The target is a carrier domain-containing protein from Actinomycetes: MTLFDEVFRVLVAMLDEDVADRRDELSASTPLQSLGMDSMKYINLLLSLEDIIGKELDEVAEHIDLAEITTVGDLVALVERLRAL

The starting binder is a nanobody of 119 residues: EVQLVESGGGLVQAGGSLRLSCAASGFTVSSVRMGWYRQAPGKQRVVVASINRGGSTEYANSVKGRFTISRDNAKNTVYLQMNSLKPEDTAVYYCARFDSVNGRLIFSWGQGTQVTVSS

Predicted complex (target, then binder):
Amino acid sequence: MTLFDEVFRVLVAMLDEDVADRRDELSASTPLQSLGMDSMKYINLLLSLEDIIGKELDEVAEHIDLAEITTVGDLVALVERLRAL
Amino acid sequence: EVQLVESGGGLVQAGGSLRLSCAASGFTVSSVRMGWYRQAPGKQRVVVASINRGGSTEYANSVKGRFTISRDNAKNTVYLQMNSLKPEDTAVYYCARFDSVNGRLIFSWGQGTQVTVSS
């Protein structure tokens, strides 16, 4: 199972059921905002990824540039970078 | 030094109400997004309410209509009014600061206050 698959599973689990039912239409290029992600869901997504990252969000928050994280692929790349810290 | 100090937790019967307070120092609560998150035993941390710099609020679906986040800028304090409490609301509640400086995330929280809702 790839890192993409792990992150994707966490993301889909947080989506509204109608969006999650269409998961086969999602890809690395999918904009996160198109998935109904408001600012609070985004924060909760980052919190849910702590186990995959292996670090608490507050330990790595200064390394997160929200302007760079616009697609599913950007999210996966972020997780990969934070794991390596 | 940034500090967030939560208070107002306790034991309450289902259907009851509590008001949590978060006294902040080292920054101005109106200059950043503030929120409350909770963690129940064996569960992940979840943000349940937030208030942005302009005063707009957001809530998790599980608490909408029951919880209200607010702030008092003169006291540099954020509140969470919790009404119609349910046993599933039992958790440690943390006040949190969420901020973005030059695109970089800042996330800090306090020590938490326990809320226990008995049936």

The site is largely helical. Its hydrophobic residues, including target M40, I43, L47, L57, I64 and L66, lie among acidic ones such as target D38, D58, E62 and D65. The nanobody meets this surface with both its framework and its CDR loops. Numbering runs sequentially along each chain, with no antibody scheme, and residues belong to the binder unless marked as the target's. All structures and outcomes here are computed predictions, and none comes from an assay.

Does the design with F98->Y and L105->K bind the target more tightly than the starting one? No, it is predicted to bind less tightly. In CDR3, F98 rests against target I43, while L105 contacts target A61 and I64 and shares a backbone hydrogen bond with the latter. The variant cannot be placed reliably, plausibly because a hydroxyl and a charge are costly to bury on this nonpolar surface.

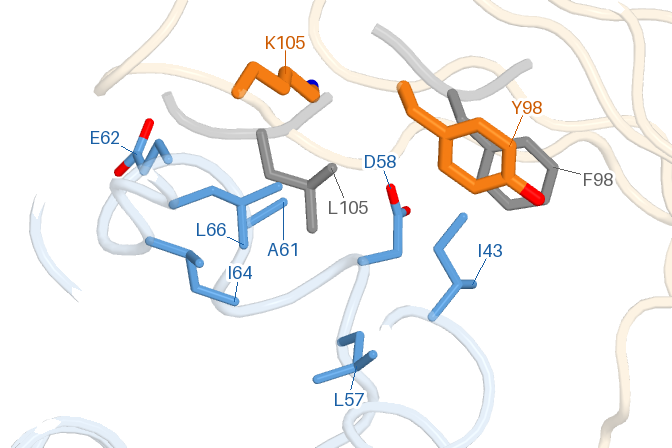
L105->K and F98->Y near target I43, A61 and I64, with old side chains gray, new ones orange and target residues blue. Throughout, dashed lines are the polar contacts of just the one model drawn; the text counts only contacts that most of the models share.

How do E58->H and Y59->F alter the way the binder recognises the target? Predicted recognition worsens. In CDR2, E58 sits near the like charge of target D38 but also hydrogen-bonds to the backbone of target M40, which Y59 only grazes. Losing that bond may outweigh any relief of repulsion, though the variant's contacts are uncertain.

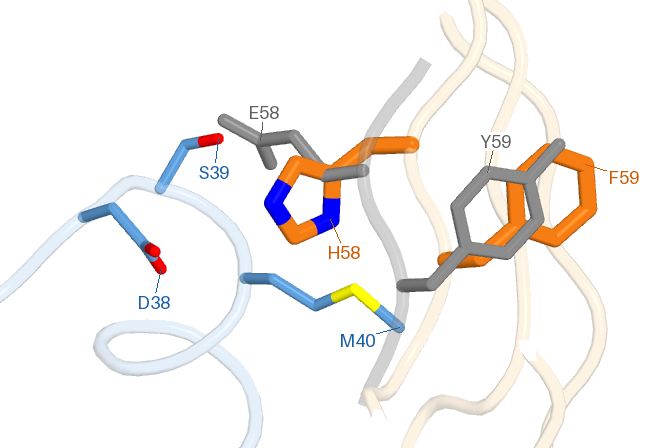
E58->H and Y59->F beside target D38, S39 and M40.

How would you describe binding with F98->W and R104->Y, compared with the best design so far? It is modelled as tighter, and both substitutions are carried forward. W98 keeps the contact with target I43 using a larger ring. Y104 trades arginine's hydrogen bond and contact with target E62 for packing against target I64 and D65, and L105 now reaches target L57. Broader aromatic packing may explain the gain, but neither substitution can be credited alone.

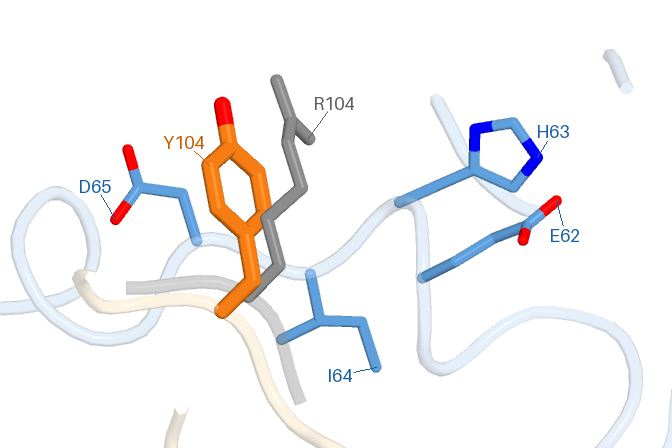
R104->Y alongside target E62, H63, I64 and D65.

How does the design with R33->S and F107->K stack up against the best so far? It falls behind in predicted binding and has no dependable placement. Serine is probably too short to keep the hydrogen bond from R33, in CDR1, to target S39. Lysine might suit target D58, but it replaces a CDR3 ring that also covers the hydrophobic target I43 and L57.

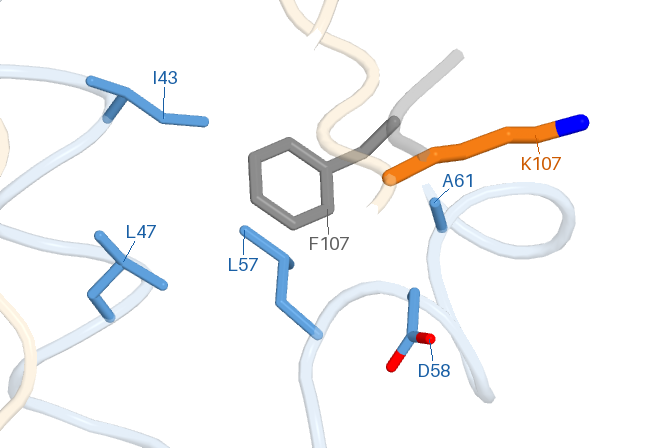
F107->K laid onto the earlier design's pose, near target I43, L57 and D58.

How does the design with W98->Y and F107->H compare with the best so far in affinity? It is predicted to fall far short. Both original rings lean on target I43, and F107 also meets target L57 and D58. The new contacts are unresolved, but smaller, more polar rings would be expected to cover this patch poorly.

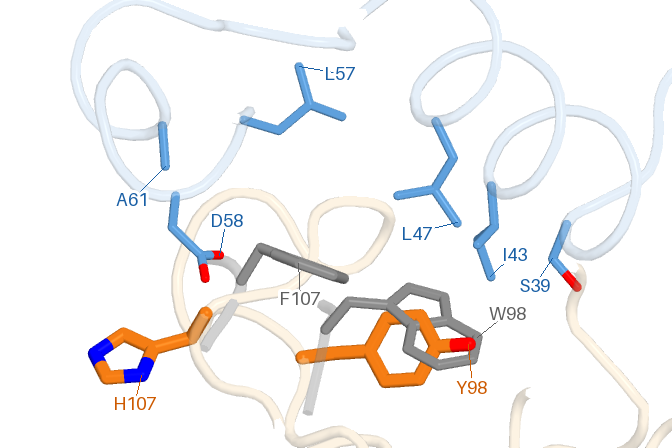
F107->H and W98->Y with target I43, L57 and D58.

Do E58->L, W98->L and F107->Y make the binder hold the target more tightly? No, the computed binding is far weaker. E58 lies against target M40, while W98 and F107 share target I43. The variant has no trustworthy arrangement to inspect, but leucine offers less surface than tryptophan, and tyrosine's hydroxyl may lack a partner.

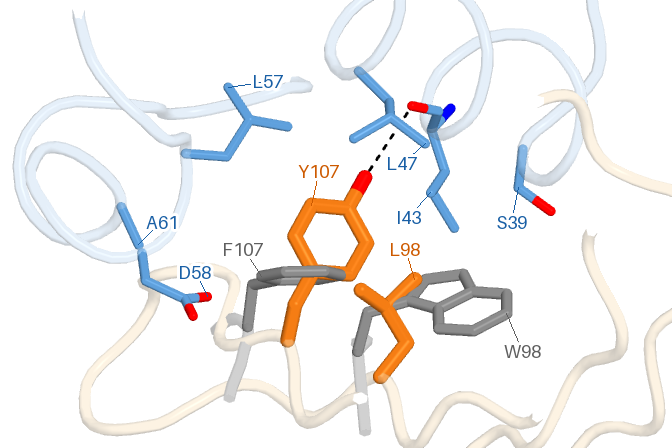
F107->Y and W98->L around target I43, L47 and L57.

What do L105->P and F107->I do to recognition of the target? It worsens in the prediction, and the binding geometry becomes uncertain. L105 nestles among target L57, A61, I64 and L66. Proline lacks an amide hydrogen and constrains the chain, so it could disrupt the backbone pairing with target I64, while isoleucine removes the flat face of F107.

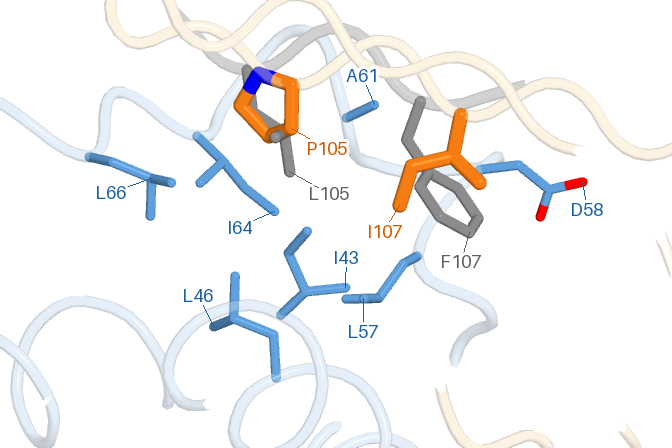
L105->P and F107->I among target I43, L57, A61 and I64.

How does the design with D99->G, S100->T and G103->T bind, relative to the best so far? It is predicted to bind more tightly, and all three CDR3 substitutions are kept. T103 preserves the backbone hydrogen bond to target L66 and adds a hydrogen bond to target D65 and contact with target A67. T100 sits more fully against target L66 than serine does, and W98 gains a hydrogen bond to target S39. Position 99 makes no steady contact either way, so any contribution is presumably indirect.

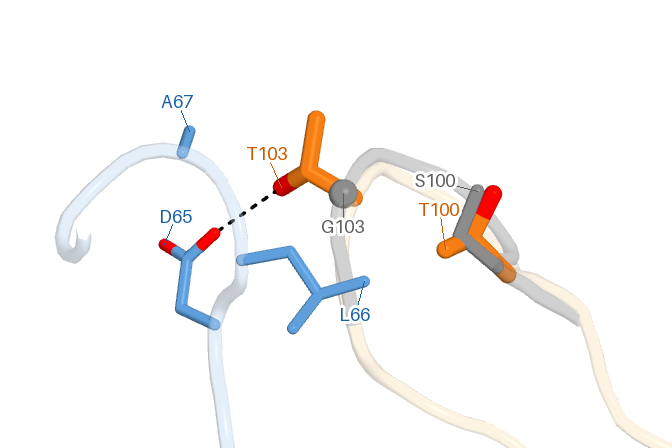
G103->T and S100->T next to target D65, L66 and A67.

Where does the design with S50->K and E58->T stand against the best so far? Behind it, in modelled binding. K50, in CDR2, still contacts target M40, while T58 escapes the repulsion from target D38 but only brushes that methionine. Although L105 gains target I43, the R45 salt bridge to target E50 disappears, as do hydrogen bonds from R33 to target S39 and from the V47 backbone to target N44. The interface may be shifting to accommodate lysine.

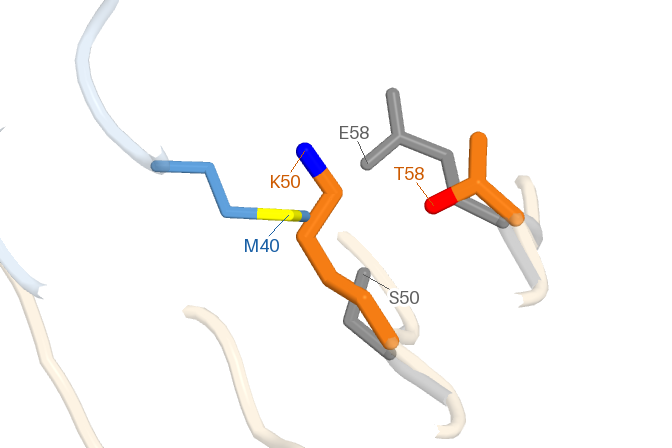
E58->T and S50->K at target M40, with the old binder laid onto the new pose.

With T103->G and F107->S, how does affinity compare with that of the best design so far? It is expected to be much lower, and no reliable complex emerges. Glycine removes the side chain that meets target D65 and A67, and serine can hardly replace a ring spanning target I43, L47, L57 and D58. Earlier designs dock with G103, which makes S107 the likelier cause.

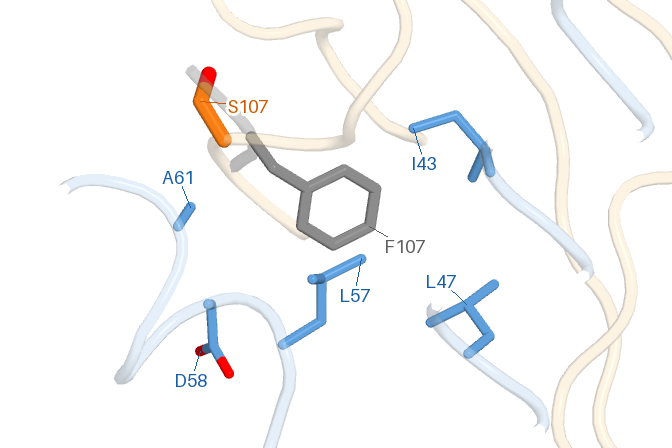
F107->S laid onto the earlier design's pose, facing target I43, L47, L57 and D58.

Does the design with S50->K and T103->D bind more tightly than the best so far? No, it is predicted to bind far less tightly. Aspartate puts a negative charge where threonine hydrogen-bonds to the acidic target D65, and lysine brings a charge to the nonpolar target M40. Both look unfavorable, although the variant's placement is too uncertain to confirm either explanation.

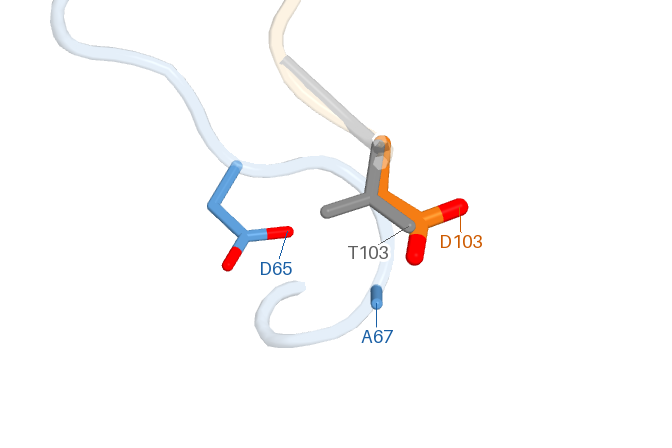
T103->D beside target D65 and A67.

How do R33->L and S50->V change recognition of the target? Predicted recognition improves greatly, and both are carried forward. V50 offers target M40 a nonpolar partner in place of a hydroxyl. L33 gives up arginine's hydrogen bond to target S39 and merely skims target I43. W98 also loses its bond to target S39 but gains target Y42, Y37 takes up contact with target I43 as F107 leaves it, and R45 forms a salt bridge with target E56. Together, the pair seems to allow a better hydrophobic fit.

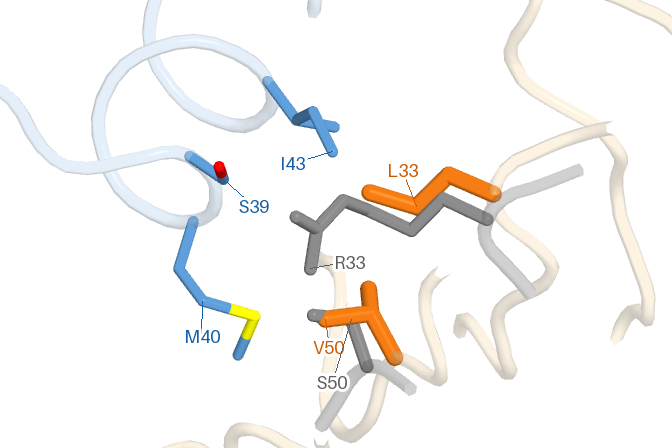
S50->V and R33->L near target S39, M40 and I43.

How would you describe binding with V50->W and T103->Y, relative to the best design so far? It is modelled as much weaker. Y103 retains the backbone bond to target L66 and contact with target A67, but loses the hydrogen bond to target D65. W50 still meets target M40, yet V47 loses target M40 and I43, and Y37 also loses the latter, suggesting that added bulk displaces the framework.

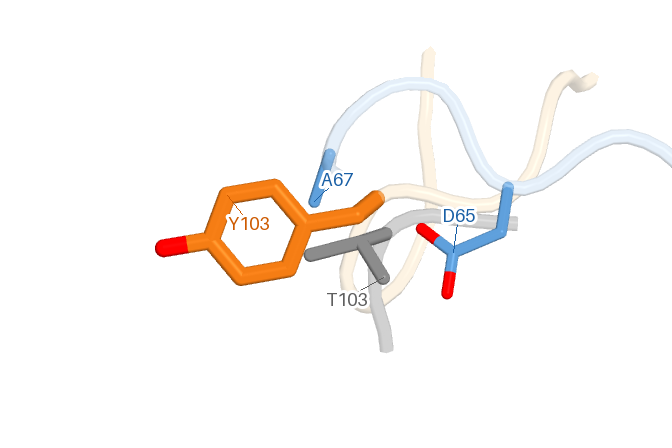
T103->Y with target D65 and A67.

How does the design with W98->Q and Y104->H stack up against the best so far? Far behind it, in predicted binding. W98 spans target Y42, I43 and L46, whereas glutamine reaches only target I43. Y104 covers target H63, I64 and D65, whereas histidine keeps only the last. Lost packing at both positions is the likely cost.

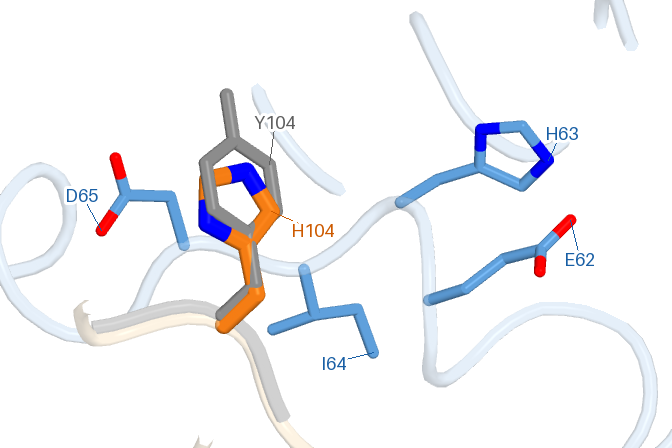
Y104->H alongside target H63, I64 and D65.

How does the design with T103->F, Y104->Q and L105->V compare in affinity with the best so far? It is computed to fall far short. F103 cannot hydrogen-bond to target D65, Q104 makes only glancing contacts, and the shorter V105 no longer reaches target L57. The backbone bonds to target I64 and L66 survive, so that pairing apparently needs support from the side chains.

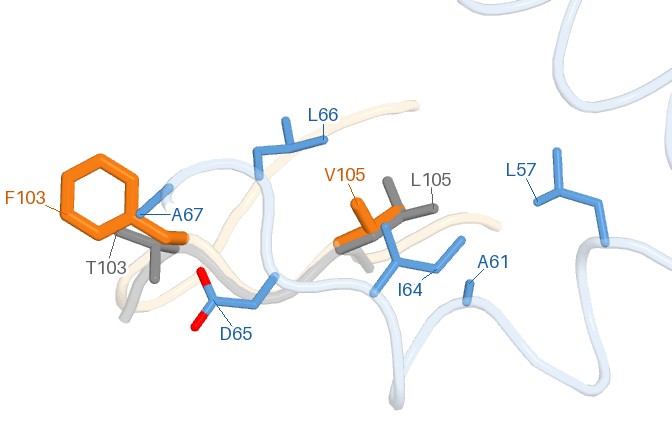
L105->V and T103->F among target L57, I64, D65 and A67.

Do Y59->T and L105->W give tighter binding than the best design so far? No, the prediction is for far weaker binding. Position 59 grazes target M40 either way. W105 keeps leucine's contacts and adds target L46, while W98 loses target Y42. Crowding is possible, but the contacts do not readily explain so large a drop.

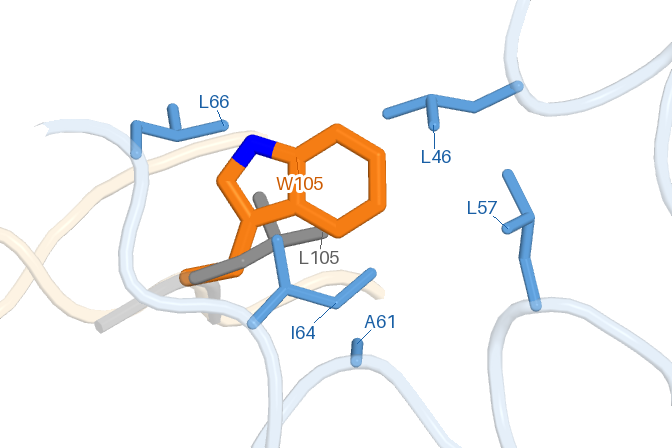
L105->W amid target L46, L57, A61, I64 and L66.

How do V50->S and Y104->R affect recognition of the target? It worsens sharply in the model. Both restore starting residues: S50 scarcely reaches target M40, and R104 only skims the stretch that tyrosine covers. V47 also loses its backbone bond to target N44, and W98 loses target L46. This supports the value of V50 and Y104 as a pair, without separating them.

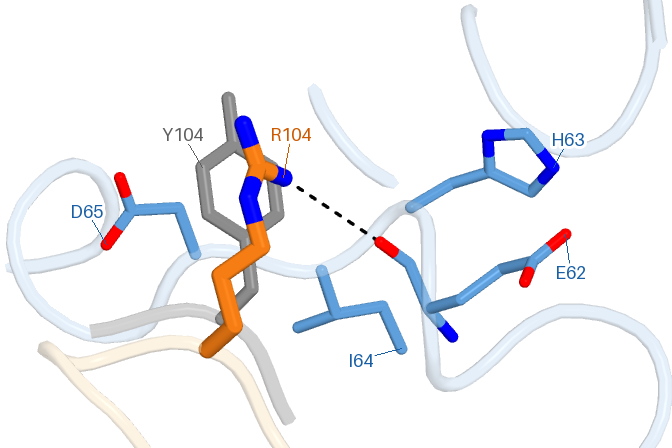
Y104->R next to target E62, H63, I64 and D65.

How does the design with E58->F and Y104->H bind, compared with the best so far? It is predicted to bind much more weakly. F58 stays against target M40 and removes the like charge near target D38, but H104 again loses target H63 and I64. Contact with target I43 passes from Y37 and V47 to L105 and F107, and the V47 bond to target N44 breaks. These losses seem to outweigh any electrostatic relief.

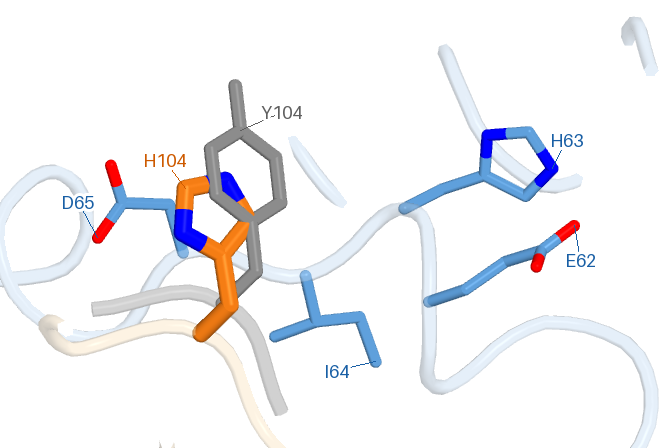
Y104->H near target E62, H63, I64 and D65.

Where do V50->M, L105->M and F107->W leave the binder against the best design so far? Far behind, in expected binding. M50 extends from target M40 to target S39 and I43, M105 loses target L57, and W107 exchanges target D58 for target I43 and L47. The contacts alone do not explain the decline, though flexible methionines and a bulkier ring may fit less precisely.

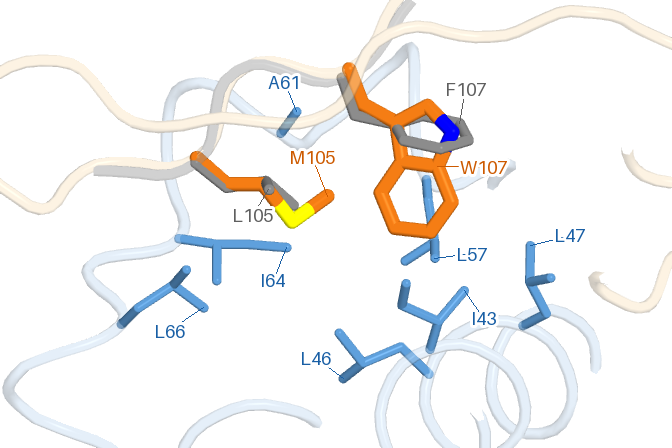
L105->M and F107->W among target I43, L47, L57 and I64.

The best design overall combines R33->L, S50->V, F98->W, D99->G, S100->T, G103->T and R104->Y. It has a confidently modelled interface and is predicted to bind far better than the start: EVQLVESGGGLVQAGGSLRLSCAASGFTVSSVLMGWYRQAPGKQRVVVAVINRGGSTEYANSVKGRFTISRDNAKNTVYLQMNSLKPEDTAVYYCARWGTVNTYLIFSWGQGTQVTVSS

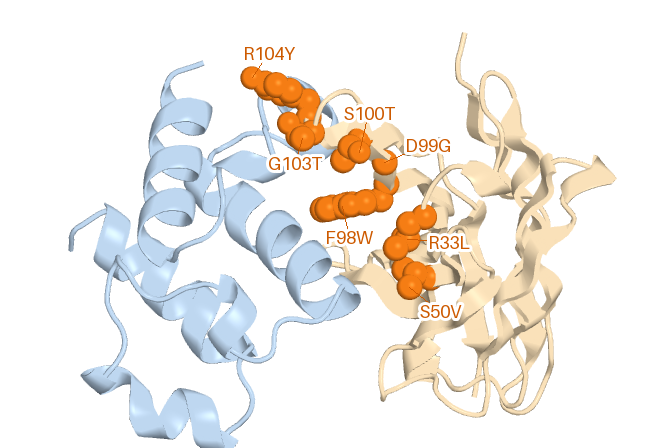
The whole final complex, with the target pale blue, the binder pale orange and side chains that differ from the start as orange spheres.

The predictions favor a binder that covers this target's hydrophobic surface with closely sized side chains, although every substitution is tested in company and individual preferences remain inferences. CDR3 carries much of the interface. It favors a large aromatic at 98 against target Y42, I43 and L46, tyrosine at 104 along target H63 to D65, leucine at 105 among target L57, A61, I64 and L66, and phenylalanine at 107 against target L57 and D58. Threonine at 103 supplies a small hydrogen-bonding partner for target D65, while the backbones of 103 and 105 pair with target L66 and I64.

Elsewhere, the predictions favor compact, nonpolar V50 against target M40 together with L33, supported by framework Y37, R45, V47 and W109. They disfavor charges at 50, 105 and 107, an acid at 103 facing target D65, smaller or more polar replacements for the CDR3 aromatics, and extra bulk at 50, 103 or 105. Touching more of the target is no guarantee of better predicted binding, especially when it disturbs packing already in place.